# Reading a nanobody interface on a *Vagococcus* DNA topoisomerase, mutation by mutation

One glutamate gives this site its character: a negative charge in a loop, with tyrosines close by in the sequence. It belongs to a DNA topoisomerase from *Vagococcus*, one of the enzymes that change the winding of DNA by cutting and rejoining strands. The sequence used here may be only one domain of the protein.

Target sequence: MTKINFPKGAERYFINHNRWEAVKVMKTLYQSGYRWIARDYESESLMLYNLKPKKYMDISSWGYRESDYNNSMMAESIKNTDITEIRWKNQQPTDLGQFIKDNEVEESEWKRTRI

The glutamate is E66, and its tyrosine neighbours are Y64 and Y69. What should a binder place against a charge set among aromatic rings, and what should surround that contact? The binder used to explore this is a nanobody, a single antibody domain that usually reaches its target through three loops, CDR1 to CDR3.

Starting nanobody: QVQLVESGGGLVQAGGSLRLSCAASGRTSDINAVGWFRQAQGKEREFVATIFWRGDRTYYTNSVKGRFTISRDDATNTVYLQMNSLKPEDTAIYYCAASVNRGYVVPNSKKYYDYWGQGTQVTVSS

The predicted pose of the binder on its target:
């Protein structure tokens, strides 16, 4: 048996997104309140946060500070391997709004230029 | 409510292997992540590994990376910790923990895990 079953609605977490597919998801998540993006050590996924995450060296992962516990914490992920400028060695998480702006193709322009 | 039951602990010689199981029951559809923590005698409970339901993302503390593998079986709501190349310093009570109703769990913070099992003893002799 080799069929891989995904939980309903989970394909975004298991199917790799190219840069433009990932930015489309980022725009949706930005409207939902996400503001920060980072990549854990050797991770094939981008992690998105509504509050600024901290870098935890002991587990090679970004995550929320304990002082942010129990509030409106949100986190999501996008499987992506071609956005290499968001990487573990970055000392700060990436501002999601600025990243979208720097990488966005306008939806109307995108539709006119699709092949 | 979620209930967690660990099993698979025991005595093993250094260099050996054990597979821990964490069977989840109750409102398991709410589970966002399951993690393993351990507590050696006289020490604080420390993070070992976590697996998230969304994306199958896994995280390990540095001292077990490459030796331990966390996995899950969705059909049985069971999470496994395969522990290979065991060392005496891995001796501890191993607890599984589950996070529910949260968008993201900080993998290494026990404060974000809502339910805990009773623990299973792992003893590694030299």
């Amino acid at each position: 048996m080799t069929k891989i079953n995904f939980p309903k609605g989970a394909e975004r977490y298991f199917i790799n997104h190219n840069r433009w597919e990932a930015v489309k998801v980022m725009k949706t998540l930005y409207q939902s309140g996400y503001r920060w993006i980072a990549r854990d050590y050797e991770s094939e996924s981008l992690m998105l946060y509504n509050l600024k995450p901290k870098k935890y060296m002991d587990i090679s992962s970004w995550g929320y500070r304990e002082s942010d516990y129990n509030n409106s914490m949100m986190a999501e992920s996008i499987k992506n391997t071609d956005i290499t400028e968001i990487r573990w060695k970055n000392q700060q998480p990436t501002d999601l709004g600025q990243f979208i702006k720097d990488n966005e193709v306008e939806e109307s322009e995108w539709k006119r230029t699709r092949i | 409510q979620v209930q967690l039951v660990e099993s698979g602990g025991g005595l093993v010689q250094a260099g050996g292997s054990l597979r821990l199981s964490c069977a989840a029951s109750g409102r398991t559809s709410d589970i966002n992540a399951v993690g393993w923590f351990r507590q050696a005698q006289g020490k604080e409970r420390e993070f070992v590994a976590t697996i998230f339901w969304r994306g199958d993302r896994t995280y390990y503390t540095n001292s077990v990376k490459g030796r331990f593998t966390i996995s899950r079986d969705d059909a049985t709501n069971t999470v496994y910790l395969q522990m290979n190349s065991l060392k005496p310093e891995d001796t501890a009570i191993y607890y599984c923990a589950a996070s529910v109703n949260r968008g993201y769990v900080v993998p290494n913070s026990k404060k974000y895990y809502d339910y805990w099992g009773q623990g299973t003893q792992v003893t590694v002799s030299s």

Residues are numbered sequentially along each chain, not by an antibody numbering scheme. The structures are computed models, and every effect on binding comes from a calculated interface score, not from an experiment. The starting nanobody has no reliably modelled pose, so its contacts cannot be described. It serves as the first template, meaning the design that each new mutation is made on and compared with.

## 1. Y59W + R102W

The first round changed two binder residues to tryptophan: Y59 in CDR2 and R102 in CDR3. Neither old side chain had a dependable position against the target.

The pair ranked worse in the predictions, so the template stayed as it was. The new tryptophans could not be placed reliably either, and the contacts therefore offer no explanation.

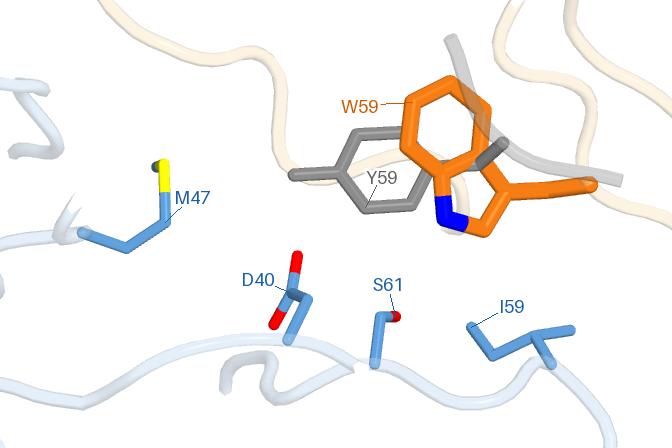
Y59W, with the old side chain in gray, the new one in orange and target residues D40, M47, I59 and S61 in blue. These views use one predicted model apiece and draw its polar contacts as dashes; the text follows the consensus of the predictions, so the two can differ.

## 2. G55M + D56Q

Both mutations fall in CDR2. G55 has no side chain and D56 carries a negative charge; neither had a trustworthy position in the template.

Predicted binding was far stronger, and M55 and Q56 were carried forward into the template. In the new model, M55 lies against the target's M47, A75 and E76, while Q56 rests on Y13 and F14. A likely reason is that the pair supplies side-chain surface where glycine had none and removes a negative charge near E76. The round cannot divide the credit between them.

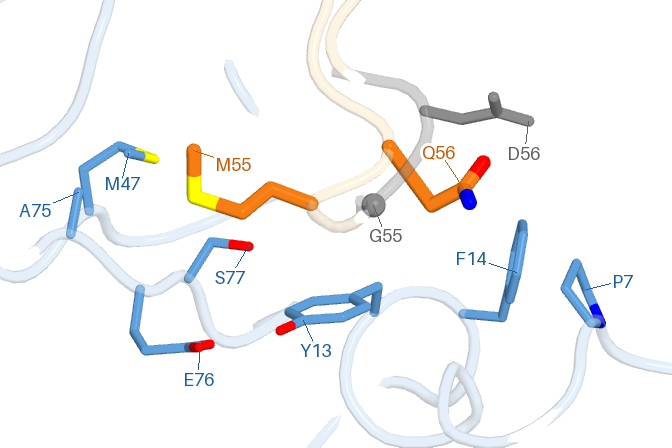
G55M and D56Q near target residues Y13, F14, M47, A75 and E76, with the old binder laid onto the new pose.

## 3. Q56L + Y112V

This round paired CDR2 with CDR3. Q56 rested on the target's Y13 and F14. Y112 lay against E66 and Y69, and its side chain hydrogen-bonded to the backbone of E66.

The modelled interface deteriorated, and the template was kept. L56 held on to F14 only, V112 touched only Y69, and the binder's R102 lost a hydrogen bond to Y69. Valine is smaller than tyrosine and cannot hydrogen-bond through its side chain, which may account for part of the loss.

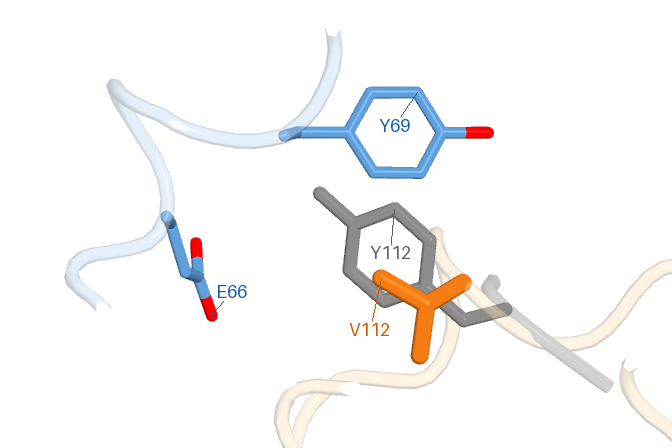
Y112V beside target residues E66 and Y69.

## 4. Y104S + S109H

Both positions are in CDR3. Y104 lay against the target's Y64 and A75, and S109 contacted E66 and hydrogen-bonded to it.

Predicted affinity was far lower, so neither mutation was kept. Neither new side chain had a dependable position. Serine is probably too small to replace the broad tyrosine ring, but the round does not show how much of the drop belongs to each mutation.

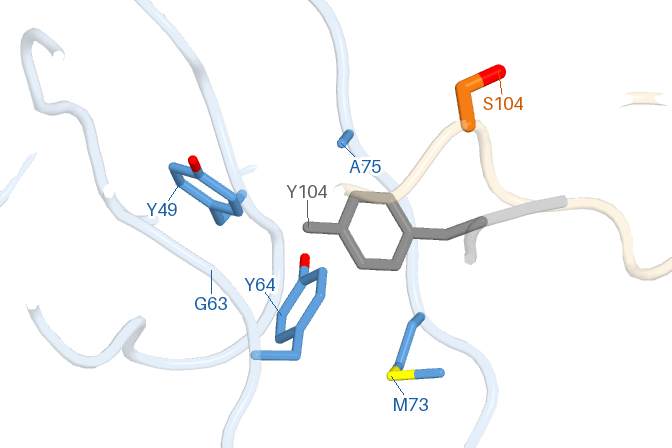
Y104S near target residues Y64, M73 and A75.

## 5. S109D + Y112I

S109, with its hydrogen bond to E66, became aspartate. Y112, which contacted E66 and Y69 and hydrogen-bonded to the backbone of E66, became isoleucine.

The pair ranked far worse in the predictions, and the template did not change. D109 turned to Y69, touching it and forming a hydrogen bond, but it also brought a second negative charge close to E66. I112 had no lasting contact. V105 and V106 of the binder gained contacts with Y69, M73 and Y56, while M55 lost A75 and R102 lost its hydrogen bond to Y69. Repulsion between D109 and E66 is a plausible contributor.

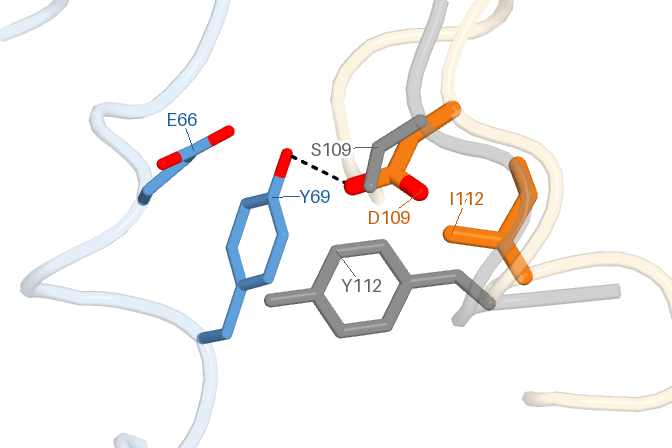
S109D and Y112I around target residues E66 and Y69.

## 6. Y112I

Here the second mutation of the previous round was tested alone. The template's Y112 still touched E66 and Y69 and hydrogen-bonded to the backbone of E66.

Predicted binding was weaker, though not by the large margin seen for the pair, and Y112 was retained. I112 stayed against Y69 but lost its contacts with E66. Isoleucine lacks tyrosine's ring and hydroxyl, which probably matters here. The comparison also suggests that S109D added a penalty of its own.

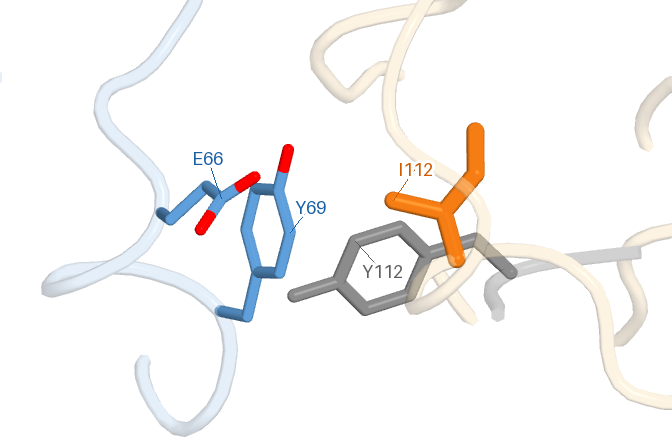
Y112I beside target residues E66 and Y69.

## 7. M55G + K111R

M55 lay against M47, A75 and E76 of the target. K111, in CDR3, made only a glancing contact with E66.

The modelled interface deteriorated greatly, and the template was retained. R111 formed a salt bridge with E66 and touched Y69, and Y112 reached M73 but lost its hydrogen bond to the backbone of E66. G55 was left with slight contact to Y13 and F14, and the binder's R57 lost a salt bridge with D40. The likeliest reason is the loss of methionine's nonpolar surface, which the new salt bridge did not offset.

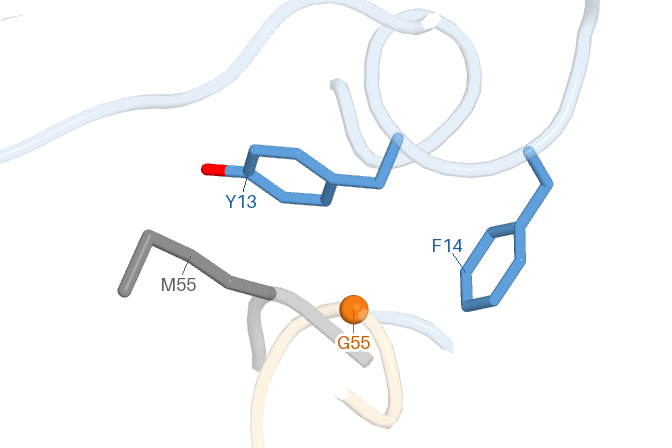
M55G near target residues Y13 and F14, with the old binder laid onto the new pose.

## 8. F52L + N108Q

F52, in CDR2, had no lasting contact with the target. N108, in CDR3, rested on Y56 and I59.

Predicted affinity was higher, and L52 and Q108 joined the template. Yet L52 still made no lasting contact, Q108 touched the same two residues as before, and Y112 lost its hydrogen bond to the backbone of E66. The contacts do not explain the gain. They do suggest that this hydrogen bond is not essential to Y112's role.

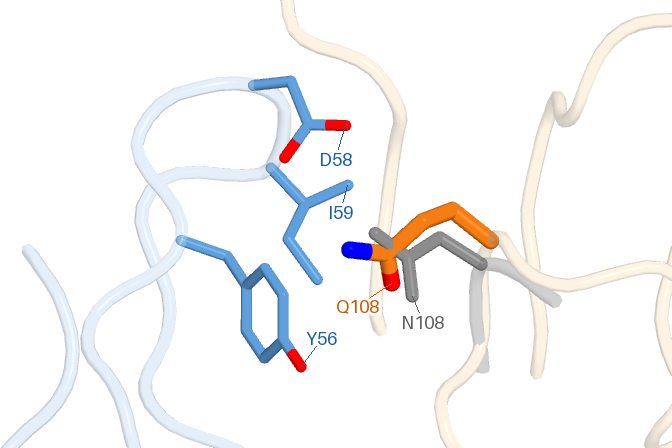
N108Q beside target residues Y56, D58 and I59.

## 9. R57P

R57, in CDR2, lay against the target's D40 and formed a salt bridge with it.

The change to proline ranked worse in the predictions and was dropped. P57 rested on M47 and S77 instead, and Q56 gained contact with Y13. Proline has no charge to offer D40, so the lost salt bridge is a reasonable explanation.

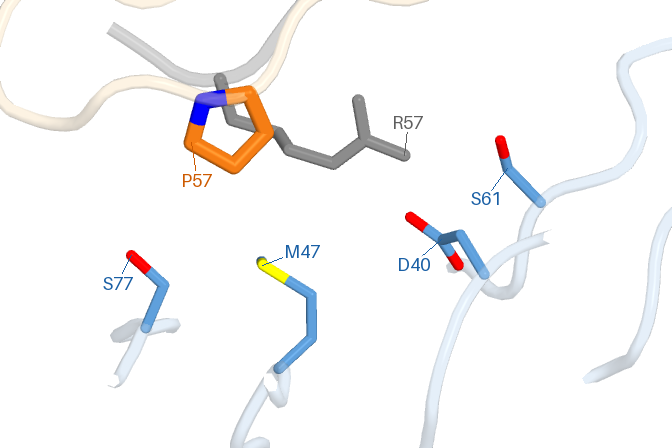
R57P near target residues D40, M47 and S77.

## 10. R57Y

The same position was tested again, with R57 still paired to D40 in the template.

Predicted binding was stronger, and Y57 was carried forward. Tyrosine hydrogen-bonded to D40 and S43 while resting on M47. Its mix of polar hydroxyl and largely nonpolar ring probably suits a spot where an acid, a serine and a methionine lie close together.

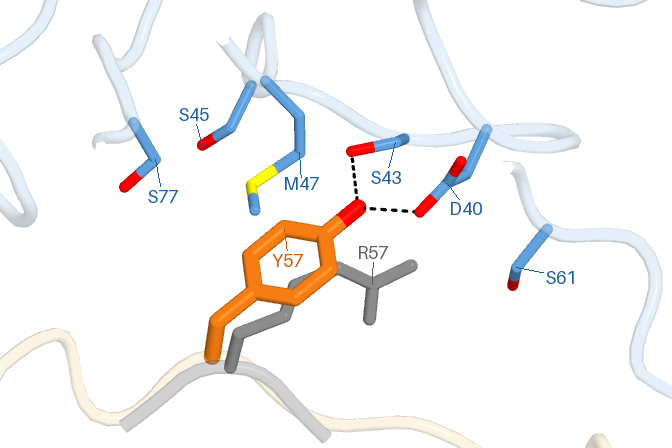
R57Y near target residues D40, S43 and M47.

## 11. Y57W

This mutation exchanged one aromatic residue for another. Y57 held hydrogen bonds to D40 and S43 and lay against M47.

The modelled interface was much poorer, so Y57 stayed. W57 touched S45, M47 and S77 but made neither hydrogen bond. Elsewhere, Y104 gained G63, N62 lost I59, and V106 lost E66. Nonpolar contact alone appears insufficient at position 57.

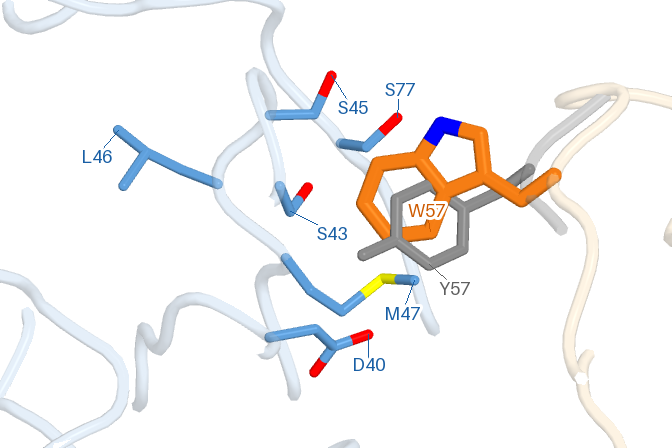
Y57W near target residues D40, S43, S45, M47 and S77.

## 12. M55K + Y57L

In the template, M55 rested on Y13, A75, E76 and S77, while Y57 hydrogen-bonded to D40 and S43 and touched M47.

Predicted affinity fell sharply, and the template was left alone. K55 formed a salt bridge with E76 and kept Y13. L57 touched M47 and S77 without hydrogen bonds. The neighbouring R54 lost its own salt bridge with E76, along with hydrogen bonds to Y13 and to the backbone of A75. Two adjacent positive residues may have competed for one acid.

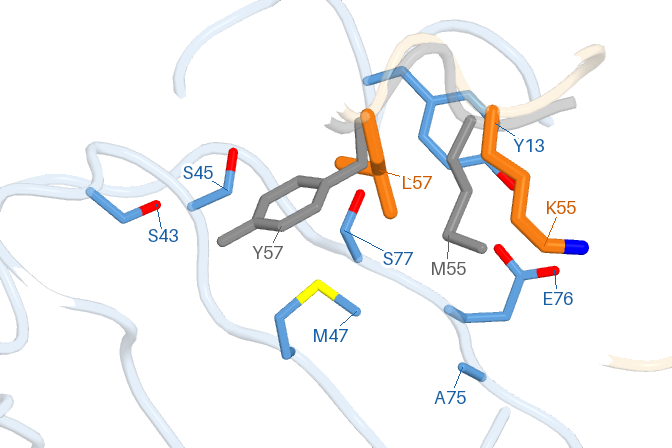
M55K and Y57L near target residues Y13, S43, M47, A75, E76 and S77.

## 13. Y57R + Y59I

Y57 had its hydrogen bonds to D40 and S43 and its contact with M47. Y59, also in CDR2, rested on S61.

The pair ranked far worse in the predictions and was not kept. R57 regained a salt bridge with D40, touched M47 and hydrogen-bonded to the backbone of W62. The binder's new I59 met the target's own I59, while the binder's N62 lost contact with that residue. R57 made favourable contacts, so the contacts do not clearly explain so large a drop.

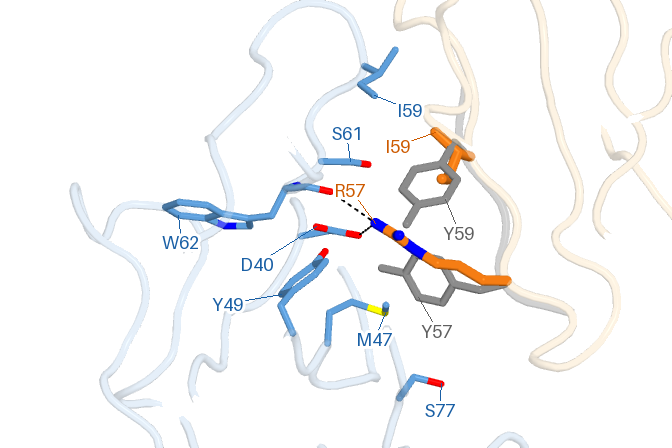
Y57R and Y59I near target residues D40, M47, I59, S61 and W62.

## 14. Q108L + K111F

Q108 lay against the target's I59. K111 formed a salt bridge with E66.

Predicted binding was far weaker, and both original residues remained. Neither replacement had a dependable position. Phenylalanine cannot form a salt bridge with E66, which probably contributed, but the effect of Q108L cannot be separated.

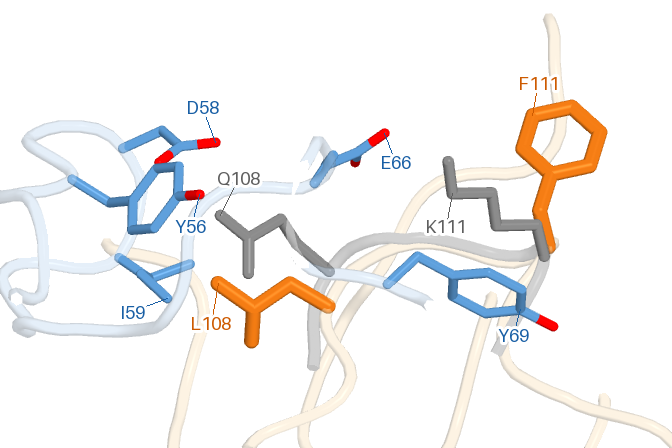
Q108L and K111F near target residues I59, E66 and Y69, with the variant laid onto the earlier design's pose.

## 15. R54K

R54, in CDR2, formed a salt bridge with E76 and hydrogen bonds to Y13 and to the backbone of A75.

The predictions showed essentially no change, and the template kept R54. K54 preserved the salt bridge and rested on Y13 but made neither hydrogen bond. The shared positive charge is probably what counts most.

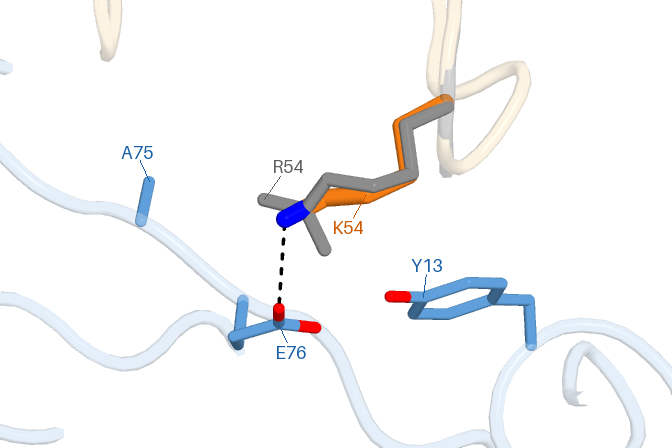
R54K beside target residues Y13, A75 and E76.

## 16. Y59F + P107G

Y59 rested on S61, and P107, in CDR3, had only a slight contact with I59.

The modelled interface deteriorated greatly, and neither mutation was adopted. Neither new residue had a dependable position. The modest contacts lost do not explain the size of the drop, and the round cannot assign it to either mutation.

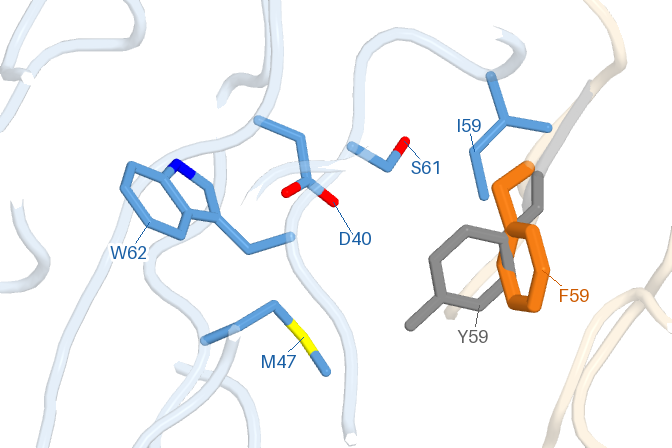
Y59F near target residues M47, I59, S61 and W62, with the variant laid onto the earlier design's pose.

## The final design

The best-ranked design was the template from round 10, which carries F52L, G55M, D56Q, R57Y and N108Q. Its predicted binding is far stronger than the starting nanobody's, and its modelled interface is confident.

Final nanobody: QVQLVESGGGLVQAGGSLRLSCAASGRTSDINAVGWFRQAQGKEREFVATILWRMQYTYYTNSVKGRFTISRDDATNTVYLQMNSLKPEDTAIYYCAASVNRGYVVPQSKKYYDYWGQGTQVTVSS

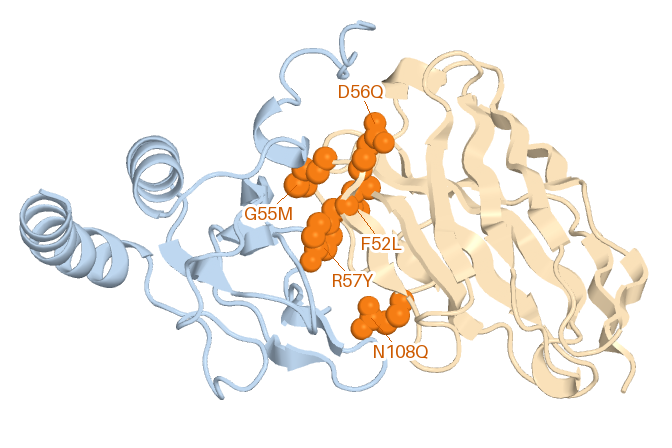
The whole final complex, with the target in pale blue, the binder in pale orange and the side chains that differ from the start as orange spheres.

## What this target wants from a binder

The predictions favor a CDR2 that combines nonpolar surface with well-placed polar groups. At position 55, methionine suits the patch formed by Y13, A75, E76 and S77; glycine and lysine each fared much worse, though always alongside another mutation. Position 54 wants a positive charge for E76, and arginine and lysine rank alike. Position 57 favors tyrosine, which serves D40, S43 and M47 together. Proline and tryptophan did worse there on their own, and arginine ranked below tyrosine.

In CDR3, the predictions favor keeping K111 opposite E66, S109 hydrogen-bonded to E66, and Y112 against Y69. Isoleucine at 112 was worse even alone. Y104, resting on Y64, M73 and A75, also looks worth keeping, although it was only tested together with S109H. Y59 is a similar case: every replacement came with a partner and ranked worse, for reasons the contacts leave open.

Framework residues help as well. N62 hydrogen-bonds to S60 and along the backbone of M57 and D58, K65 hydrogen-bonds to the backbone of I59, and F47 rests on I59.

The predictions advise against adding negative charge near E66, removing the side chain at 55, or giving position 57 a residue that fills space but leaves D40 and S43 without a polar partner.